Design review of a minibinder against a notothenioid C-type lectin domain-containing protein

The target is a C-type lectin domain-containing protein from Notothenioidei, or possibly one domain of it.

Target sequence: MTTNWNELNVSRAQWSIDSYCLGNDDKKCQPCQKGWLLTEPSCYAYNNVQPPNRKTWEEAQEDCSGKNSDLAVAHNSEEKEAINTNSFGYRGFWIGLRVEDGEWKWVDGSDLTDSSWIAAPDPVDGRCAVFYKGKWVSMRCGEKRQWICQKKALSV

Starting binder, 80 residues: NSEFEIFVRIFANKLSDKELLAFILFLIKQYFKLQKEKKKKKGKEAKKIEKKLKKIFKILKIIRSVVKKRLKKKKKKKKH

Predicted starting complex, target first:
């Protein structure tokens, strides 16, 4: 899986400047690309789309992957609050937590270790997590919802 | 255009595409490192860092014009 860096170098150079330094503020650079919100150490895209453009959990993860990101993860209370900071969707957002092999797992492969769930603690196949009003709610993965992508903010 | 802008353009134009990309990425990372340091500083030290941030941003805008020119040249050499 080798990328031809020489052929892409000028395009990457332009993308880097345009994405990080010519976004909404044309006088300074930001460590998240245009359209993404910084809550250190991550950038979050809150895809608060209208109903026709809402996605199933798998479609949402595919969207995030196409943007070199994943559905948002939160391994501790600080990361959970980071997701909450700019969440204002009406029906909640898909996050990167679903049942795999009878266990809740984050998209990065780690286990769910801190559950603040109130609705459906039992891991049932076909269930995915929605972030709603500061809490995680179990929903069927095939429902169409808004979603949150996350990737690491550009830093030193 | 100032003498500073002319110098930056001459320097950037001498770099290969790979070197130019590396330089741009370095400048962007330096910008964010200084931005983080500025949050920890006050008074004169914060102002000194702000001047560096403005200078790096100015350099990046100048280099963007060099990058844009190189992209136009590459499009001309390739068939659709």
């Amino acid at each position: 899986m080798t990328t031809n860096w020489n052929e892409l170098n000028v395009s990457r150079a332009q993308w880097s400047i345009d994405s990080y330094c010519l976004g909404n503020d044309d006088k300074k650079c930001q460590p998240c690309q245009k359209g993404w919100l910084l809550t250190e150490p991550s950038c979050y895209a809150y895809n608060n789309v209208q109903p026709p453009n809402r996605k199933t959990w798998e479609e949402a993860q595919e969207d995030c992957s196409g943007k070199n990101s994943d559905l948002a993860v939160a391994h501790n209370s600080e990361e959970k609050e980071a997701i909450n900071t700019n969440s204002f969707g009406y029906r909640g957002f898909w996050i990167g937590l679903r049942v795999e092999d009878g266990e809740w797992k984050w998209v990065d492969g780690s286990d769910l270790t801190d559950s603040s769930w109130i609705a459906a603690p039992d891991p049932v196949d076909g269930r995915c997590a929605v972030f709603y009003k500061g809490k995680w709610v179990s929903m069927r993965c095939g429902e169409k919802r808004q979603w949150i992508c996350q990737k690491k903010a550009l830093s030193v | 255009n100032s003498e500073f802008e002319i110098f930056v353009r001459i320097f950037a134009n001498k770099l290969s595409d790979k070197e130019l990309l590396a330089f741009i990425l370095f400048l962007i990372k330096q910008y964010f490192k200084l931005q983080k340091e500025k949050k920890k500083k006050k008074g004169k030290e914060a102002k000194k860092i702000e001047k560096k941030l403005k200078k790096i941003f100015k350099i990046l805008k100048i280099i963007r014009s060099v990058v844009k020119k190189r992209l136009k040249k590459k499009k001309k050499k390739k068939k659709h």

Every structure and every effect on binding described here comes from computation rather than experiment.

The first variant makes the swap I24V in the binder's second helix, and the modelled interface improves. The starting binder has no reliable placement on the target, whereas this one docks with V24 against target A13 and I17. Valine is one carbon smaller than isoleucine, which may let the helix settle closer to this nonpolar patch. The variant becomes the working design.

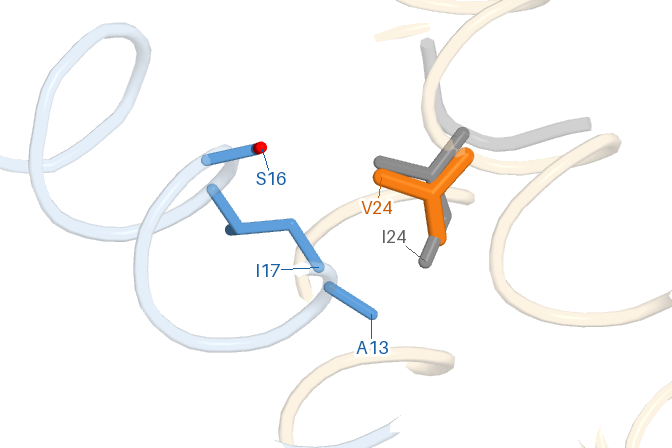
I24V beside target A13, S16 and I17, with the old side chain in gray, the new one in orange and target residues in blue. In every panel, a dashed line is a polar contact in that particular model; some don't hold up in repeat predictions, and the text doesn't count them.

With V24G at the same position, computed binding goes down sharply. Glycine removes the side chain that rests on target A13 and I17, and the binder no longer docks convincingly. Lost packing and a more flexible helix are both plausible causes. Taken with the isoleucine result, this suggests a narrow size preference, and V24 stays.

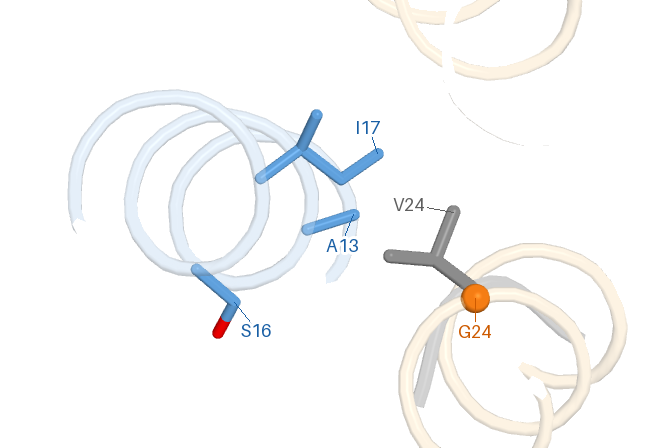
V24G with target A13, S16 and I17.

R64W+L71I, in the binder's third helix, ranks far lower than the working design. Binder R64 lies against target I17 and L22 and forms a salt bridge with D18, while binder L71 covers target V10 and Q14. The variant has no dependable pose. Tryptophan removes the charge and isoleucine moves a branch next to the backbone, but their effects cannot be separated.

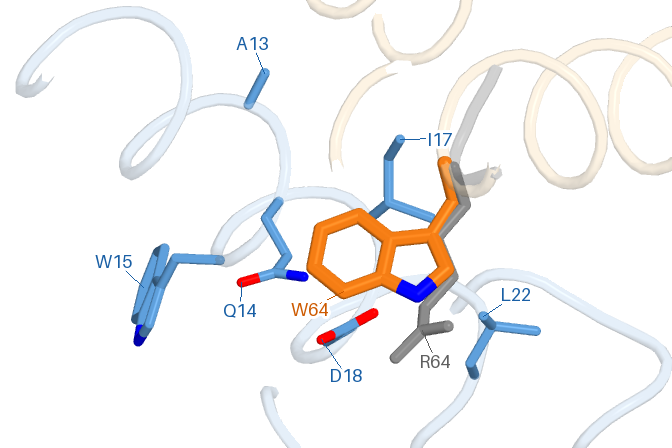
R64W laid onto the working design's pose, near target A13, Q14, W15, I17, D18 and L22.

D17V+V24T is predicted to impair binding severely. Before the swaps, binder D17 sits on target N6 and V10, and binder V24 on target A13 and I17; afterward the placement is uncertain. Threonine has roughly valine's shape but brings a hydroxyl to a nonpolar patch, which could be costly. Replacing the aspartate with a branched hydrophobic residue could equally be responsible.

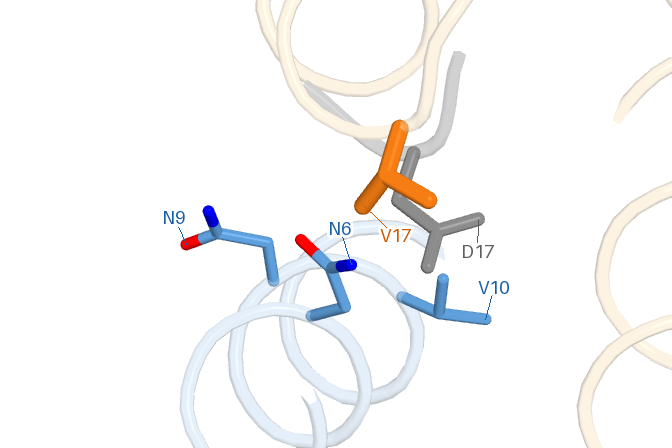
D17V with target N6, N9 and V10.

Under L25N+I28E, the modelled interface deteriorates greatly. Binder L25 only grazes target R12 and S16, and binder I28 rests on S16. With both made polar, no clear docking remains. Burying a charge at binder position 28 is one possible penalty, and asparagine's poor fit in helices is another.

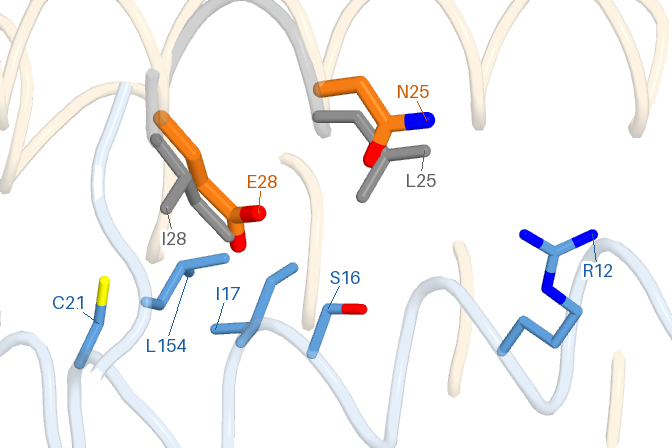
L25N+I28E laid onto the working design's pose, near target R12, S16, I17, C21 and L154.

K33R leaves computed binding about where it is. The binder's lysine just reaches V156 at the end of the target chain, and arginine lies against it more fully. Binder F32 also picks up target Y20. The added contact brings no clear benefit, so the working design keeps K33.

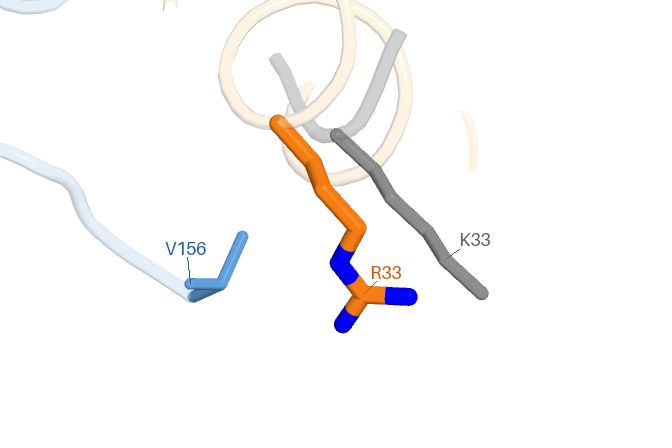
K33R beside target V156.

L21I is expected to hurt binding badly. Binder L21 fits against N9, R12 and A13 on the target helix, and the isoleucine variant finds no settled position. The two residues have the same size and similar hydrophobicity, so shape is the likely issue: isoleucine branches right beside the backbone, where the facing helices may leave little room.

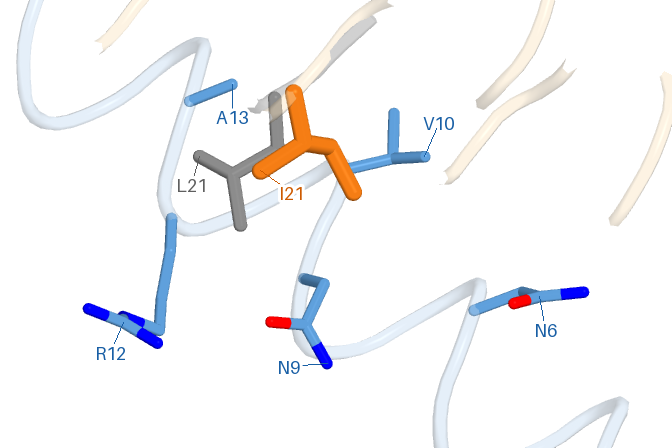
L21I among target N6, N9, V10, R12 and A13.

With L60S+I63V, computed binding drops steeply. Binder L60 lightly brushes target I17, C21 and C29, and binder I63 skims target I17, yet the variant cannot be placed with confidence. Such faint contacts do not explain the loss. These residues may help hold the binder's own helices together.

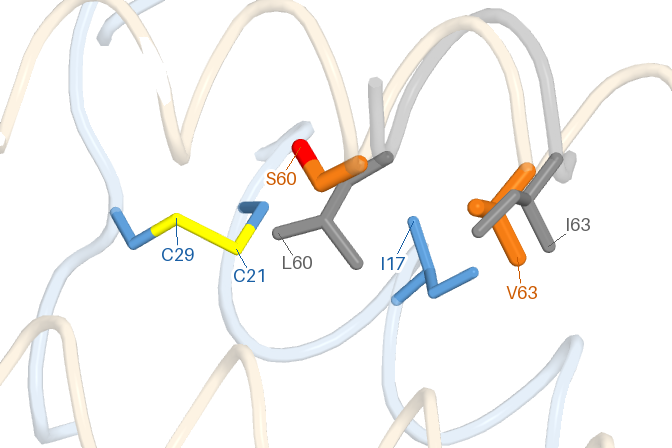
L60S+I63V with target I17, C21 and C29.

K74M ranks about level with the working design. The binder's lysine lies along target N6 and E7, and methionine keeps both while also reaching target V10. An uncharged, flexible chain is a reasonable neighbor for valine, but it gives no clear advantage here, and the variant is set aside.

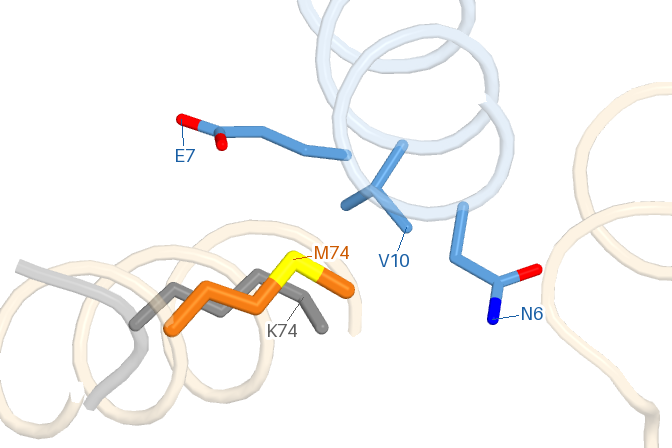
K74M with target N6, E7 and V10.

K18H has little effect on predicted binding. Lysine and histidine alike make only glancing contact with target N9, which suggests that this binder position lies at the rim and contributes little. K18 is retained.

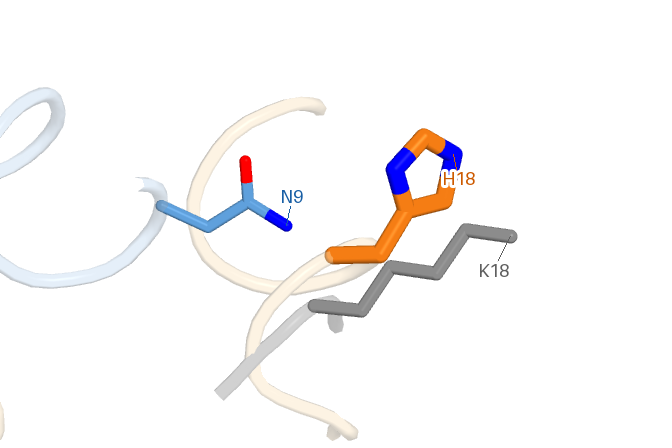
K18H beside target N9.

I28P+R64M ranks far lower. In the working design, I28 meets target S16, and R64 pairs with target D18 while lying on I17 and L22. The variant has no trustworthy pose. Proline in mid-helix is liable to distort the backbone, and methionine cannot form a salt bridge, so either swap could contribute.

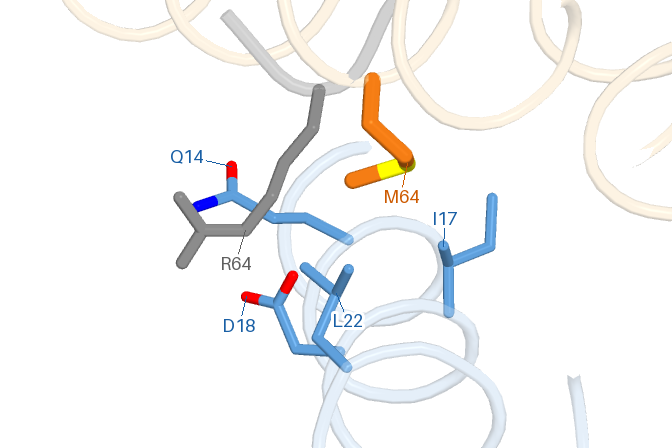
R64M with target Q14, I17, D18 and L22.

With F57L+R64K, computed binding holds roughly steady. Binder F57 spreads over target C21, L22 and the loop from D26 to C29, whereas leucine reaches only K27 and K28. Binder K64 preserves arginine's packing and its salt bridge to target D18. Elsewhere, binder L60 settles onto target C21 and binder K61 pairs with target D26, while binder Q35 loses its hydrogen bond to the target C29 backbone. The gains and losses may cancel, and neither swap is kept.

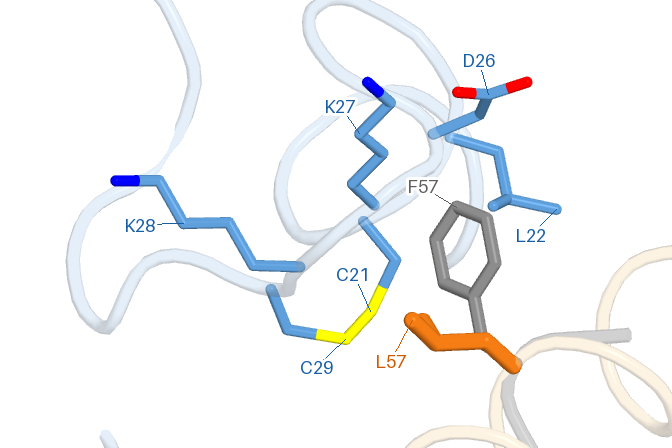
F57L with target C21, L22, D26, K27, K28 and C29.

F32I+F57Y is predicted to improve binding greatly. At binder position 32, isoleucine stays on target Q30 and P31 but gives up C29 and L154. Binder Y57 covers less of the target than phenylalanine does, keeping C21, K27 and K28, but adds a hydrogen bond to the C21 backbone. Binder K29 also gains target S155. A better fit against the target loops may matter more than broad coverage, though neither swap can be credited alone. Both enter the working design.

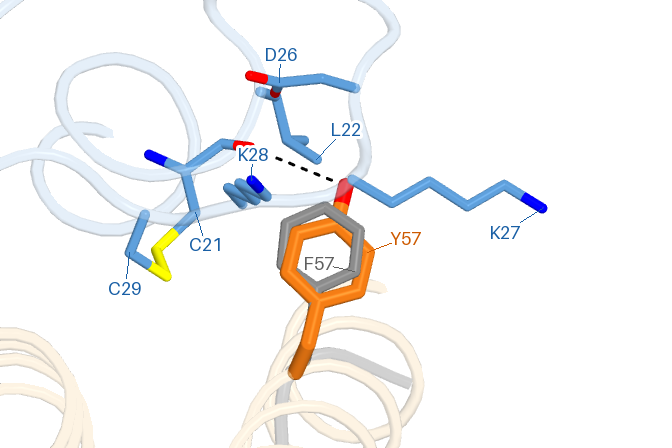
F57Y with target C21, L22, D26, K27, K28 and C29.

With L21D+K74M, computed binding goes up. Binder D21 keeps leucine's contacts with target N9, R12 and A13, and adds a salt bridge to R12 and a hydrogen bond to the A13 backbone. Binder M74 touches target N6, E7 and V10, as the lysine now also does. The new polar contacts are a tempting explanation, but K74M was neutral only in an earlier background and may contribute here. The pair is carried forward.

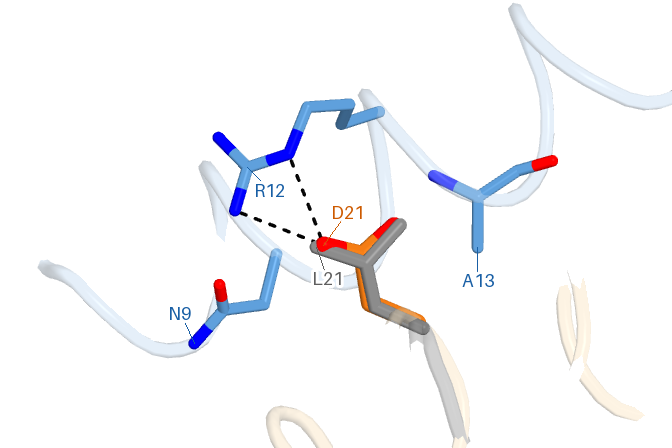
L21D with target N9, R12 and A13.

Y31F+R64M ranks lower than this new working design. Binder F31 keeps target K28 and C29 and adds K27. Binder M64 lies against target Q14, I17, D18 and L22, but lacks arginine's hydrogen bond to Q14 and salt bridge to D18. Binder K29 also leaves target S155, and binder Y57 loses its packing against target C21 and K28. Losing the charge is a plausible cause, given that lysine appears tolerated, although the missing tyrosine hydroxyl may matter too.

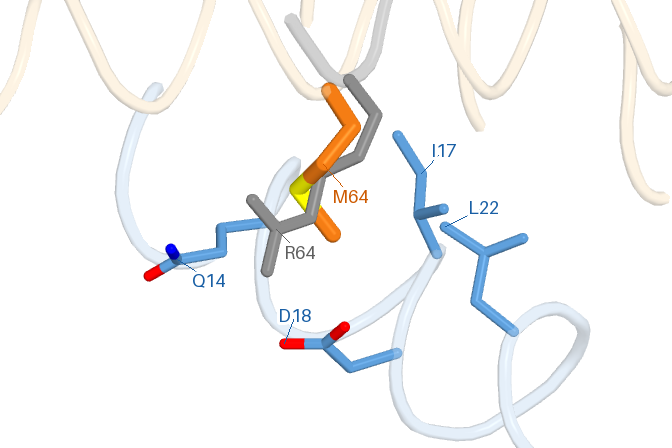
R64M with target Q14, I17, D18 and L22.

Y31L alone is expected to hurt binding. The binder's tyrosine spans target K28 and C29, while leucine holds only C29. The surroundings shift: binder I28, Q35 and L60 gain packing against target C29, K28 and I17, respectively, and binder K29, Y57 and R64 lose it against target S155, C21 and Q14. The larger aromatic side chain probably seats this loop better, and Y31 stays.

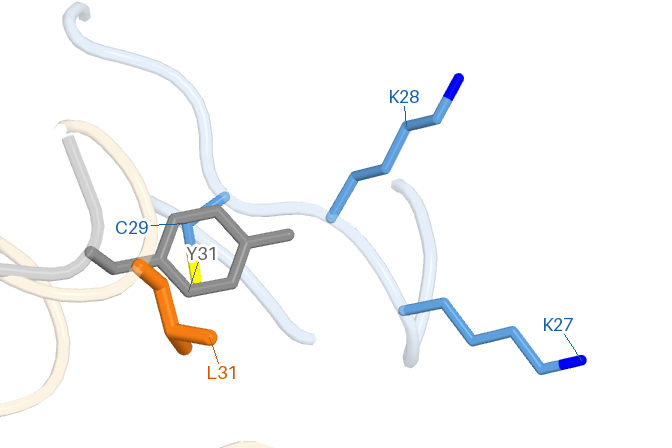
Y31L with target K27, K28 and C29.

D17E+D21P leaves predicted binding essentially unchanged. Binder E17 keeps target N6 and V10. Binder P21 still fits against target N9, R12 and A13, without the salt bridge or hydrogen bond. Binder L60 gains target I17, while binder V24 and R64 lose packing against target A13 and Q14, respectively. The polar contacts of D21 thus seem dispensable, unless the other changes compensate, and proline may be tolerated because it sits near the start of the helix. Neither swap is adopted.

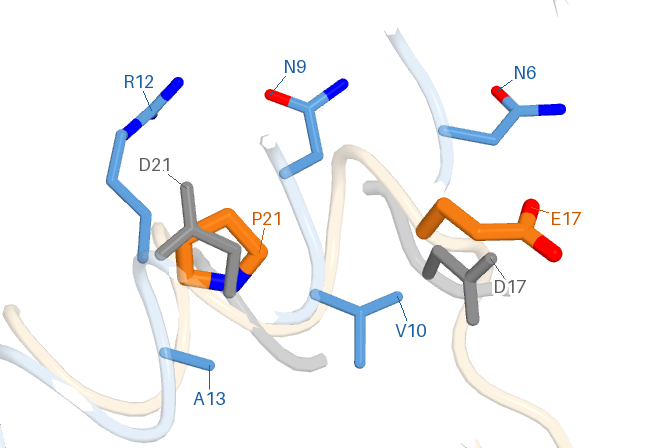
D17E+D21P with target N6, N9, V10, R12 and A13.

Under D17S+I32H, the modelled interface deteriorates. Binder S17 retains target N6 but loses V10. Binder H32 stays on target Q30 and P31 and forms a hydrogen bond to the Q30 backbone, but loses C29. Binder K29 gains target L154, and binder I63 gains target I17. Lost packing at either swapped position may outweigh these additions, and the working design is unchanged.

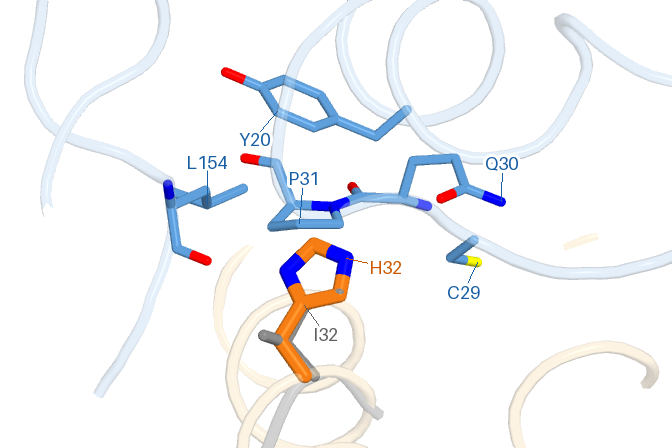
I32H with target Y20, C29, Q30, P31 and L154.

The best design overall carries L21D+I24V+F32I+F57Y+K74M. It ranks far higher than the start and has a confidently predicted interface.

Final binder: NSEFEIFVRIFANKLSDKELDAFVLFLIKQYIKLQKEKKKKKGKEAKKIEKKLKKIYKILKIIRSVVKKRLKKMKKKKKH

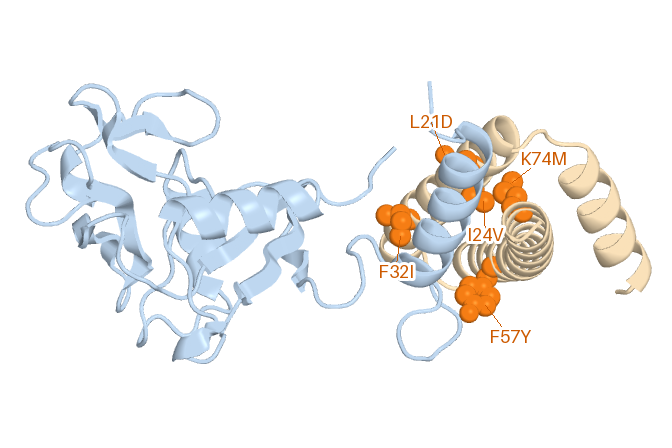
The whole final complex, with the target in pale blue, the binder in pale orange and side chains that differ from the start as orange spheres.

The predictions favor a binder whose second and third helices cover the target helix from N6 to C21 and the loop that follows. Along the target helix, the clearest preference is valine at binder position 24, against target A13 and I17. Binder position 17 does well with aspartate or glutamate reaching target V10. Binder position 21 accepts leucine, aspartate or proline, with aspartate facing target R12 in the best design. A long, positively charged side chain at binder position 64 suits target D18, and the best design keeps hydrophobic residues at its positions 28, 60, 63 and 71, although this evidence comes from paired swaps.

Against the target loop, the predictions favor binder Y31 and the combination of I32 with Y57. The Y57 hydrogen bond is absent from the final model, so it should not be treated as a requirement. That model also has binder Q35 bonded to the target C29 backbone, binder V67 on target V10 and Q14, and binder K36 and K78 paired with target E40 and E7, all untested by swaps. Single swaps at binder positions 18, 33 and 74 make little computed difference.

The predictions disfavor glycine or isoleucine at binder position 24, isoleucine at 21 and leucine at 31. Less certainly, they also argue against removing the binder's charge at 64 or putting polar residues into its hydrophobic positions 24, 28 and 60.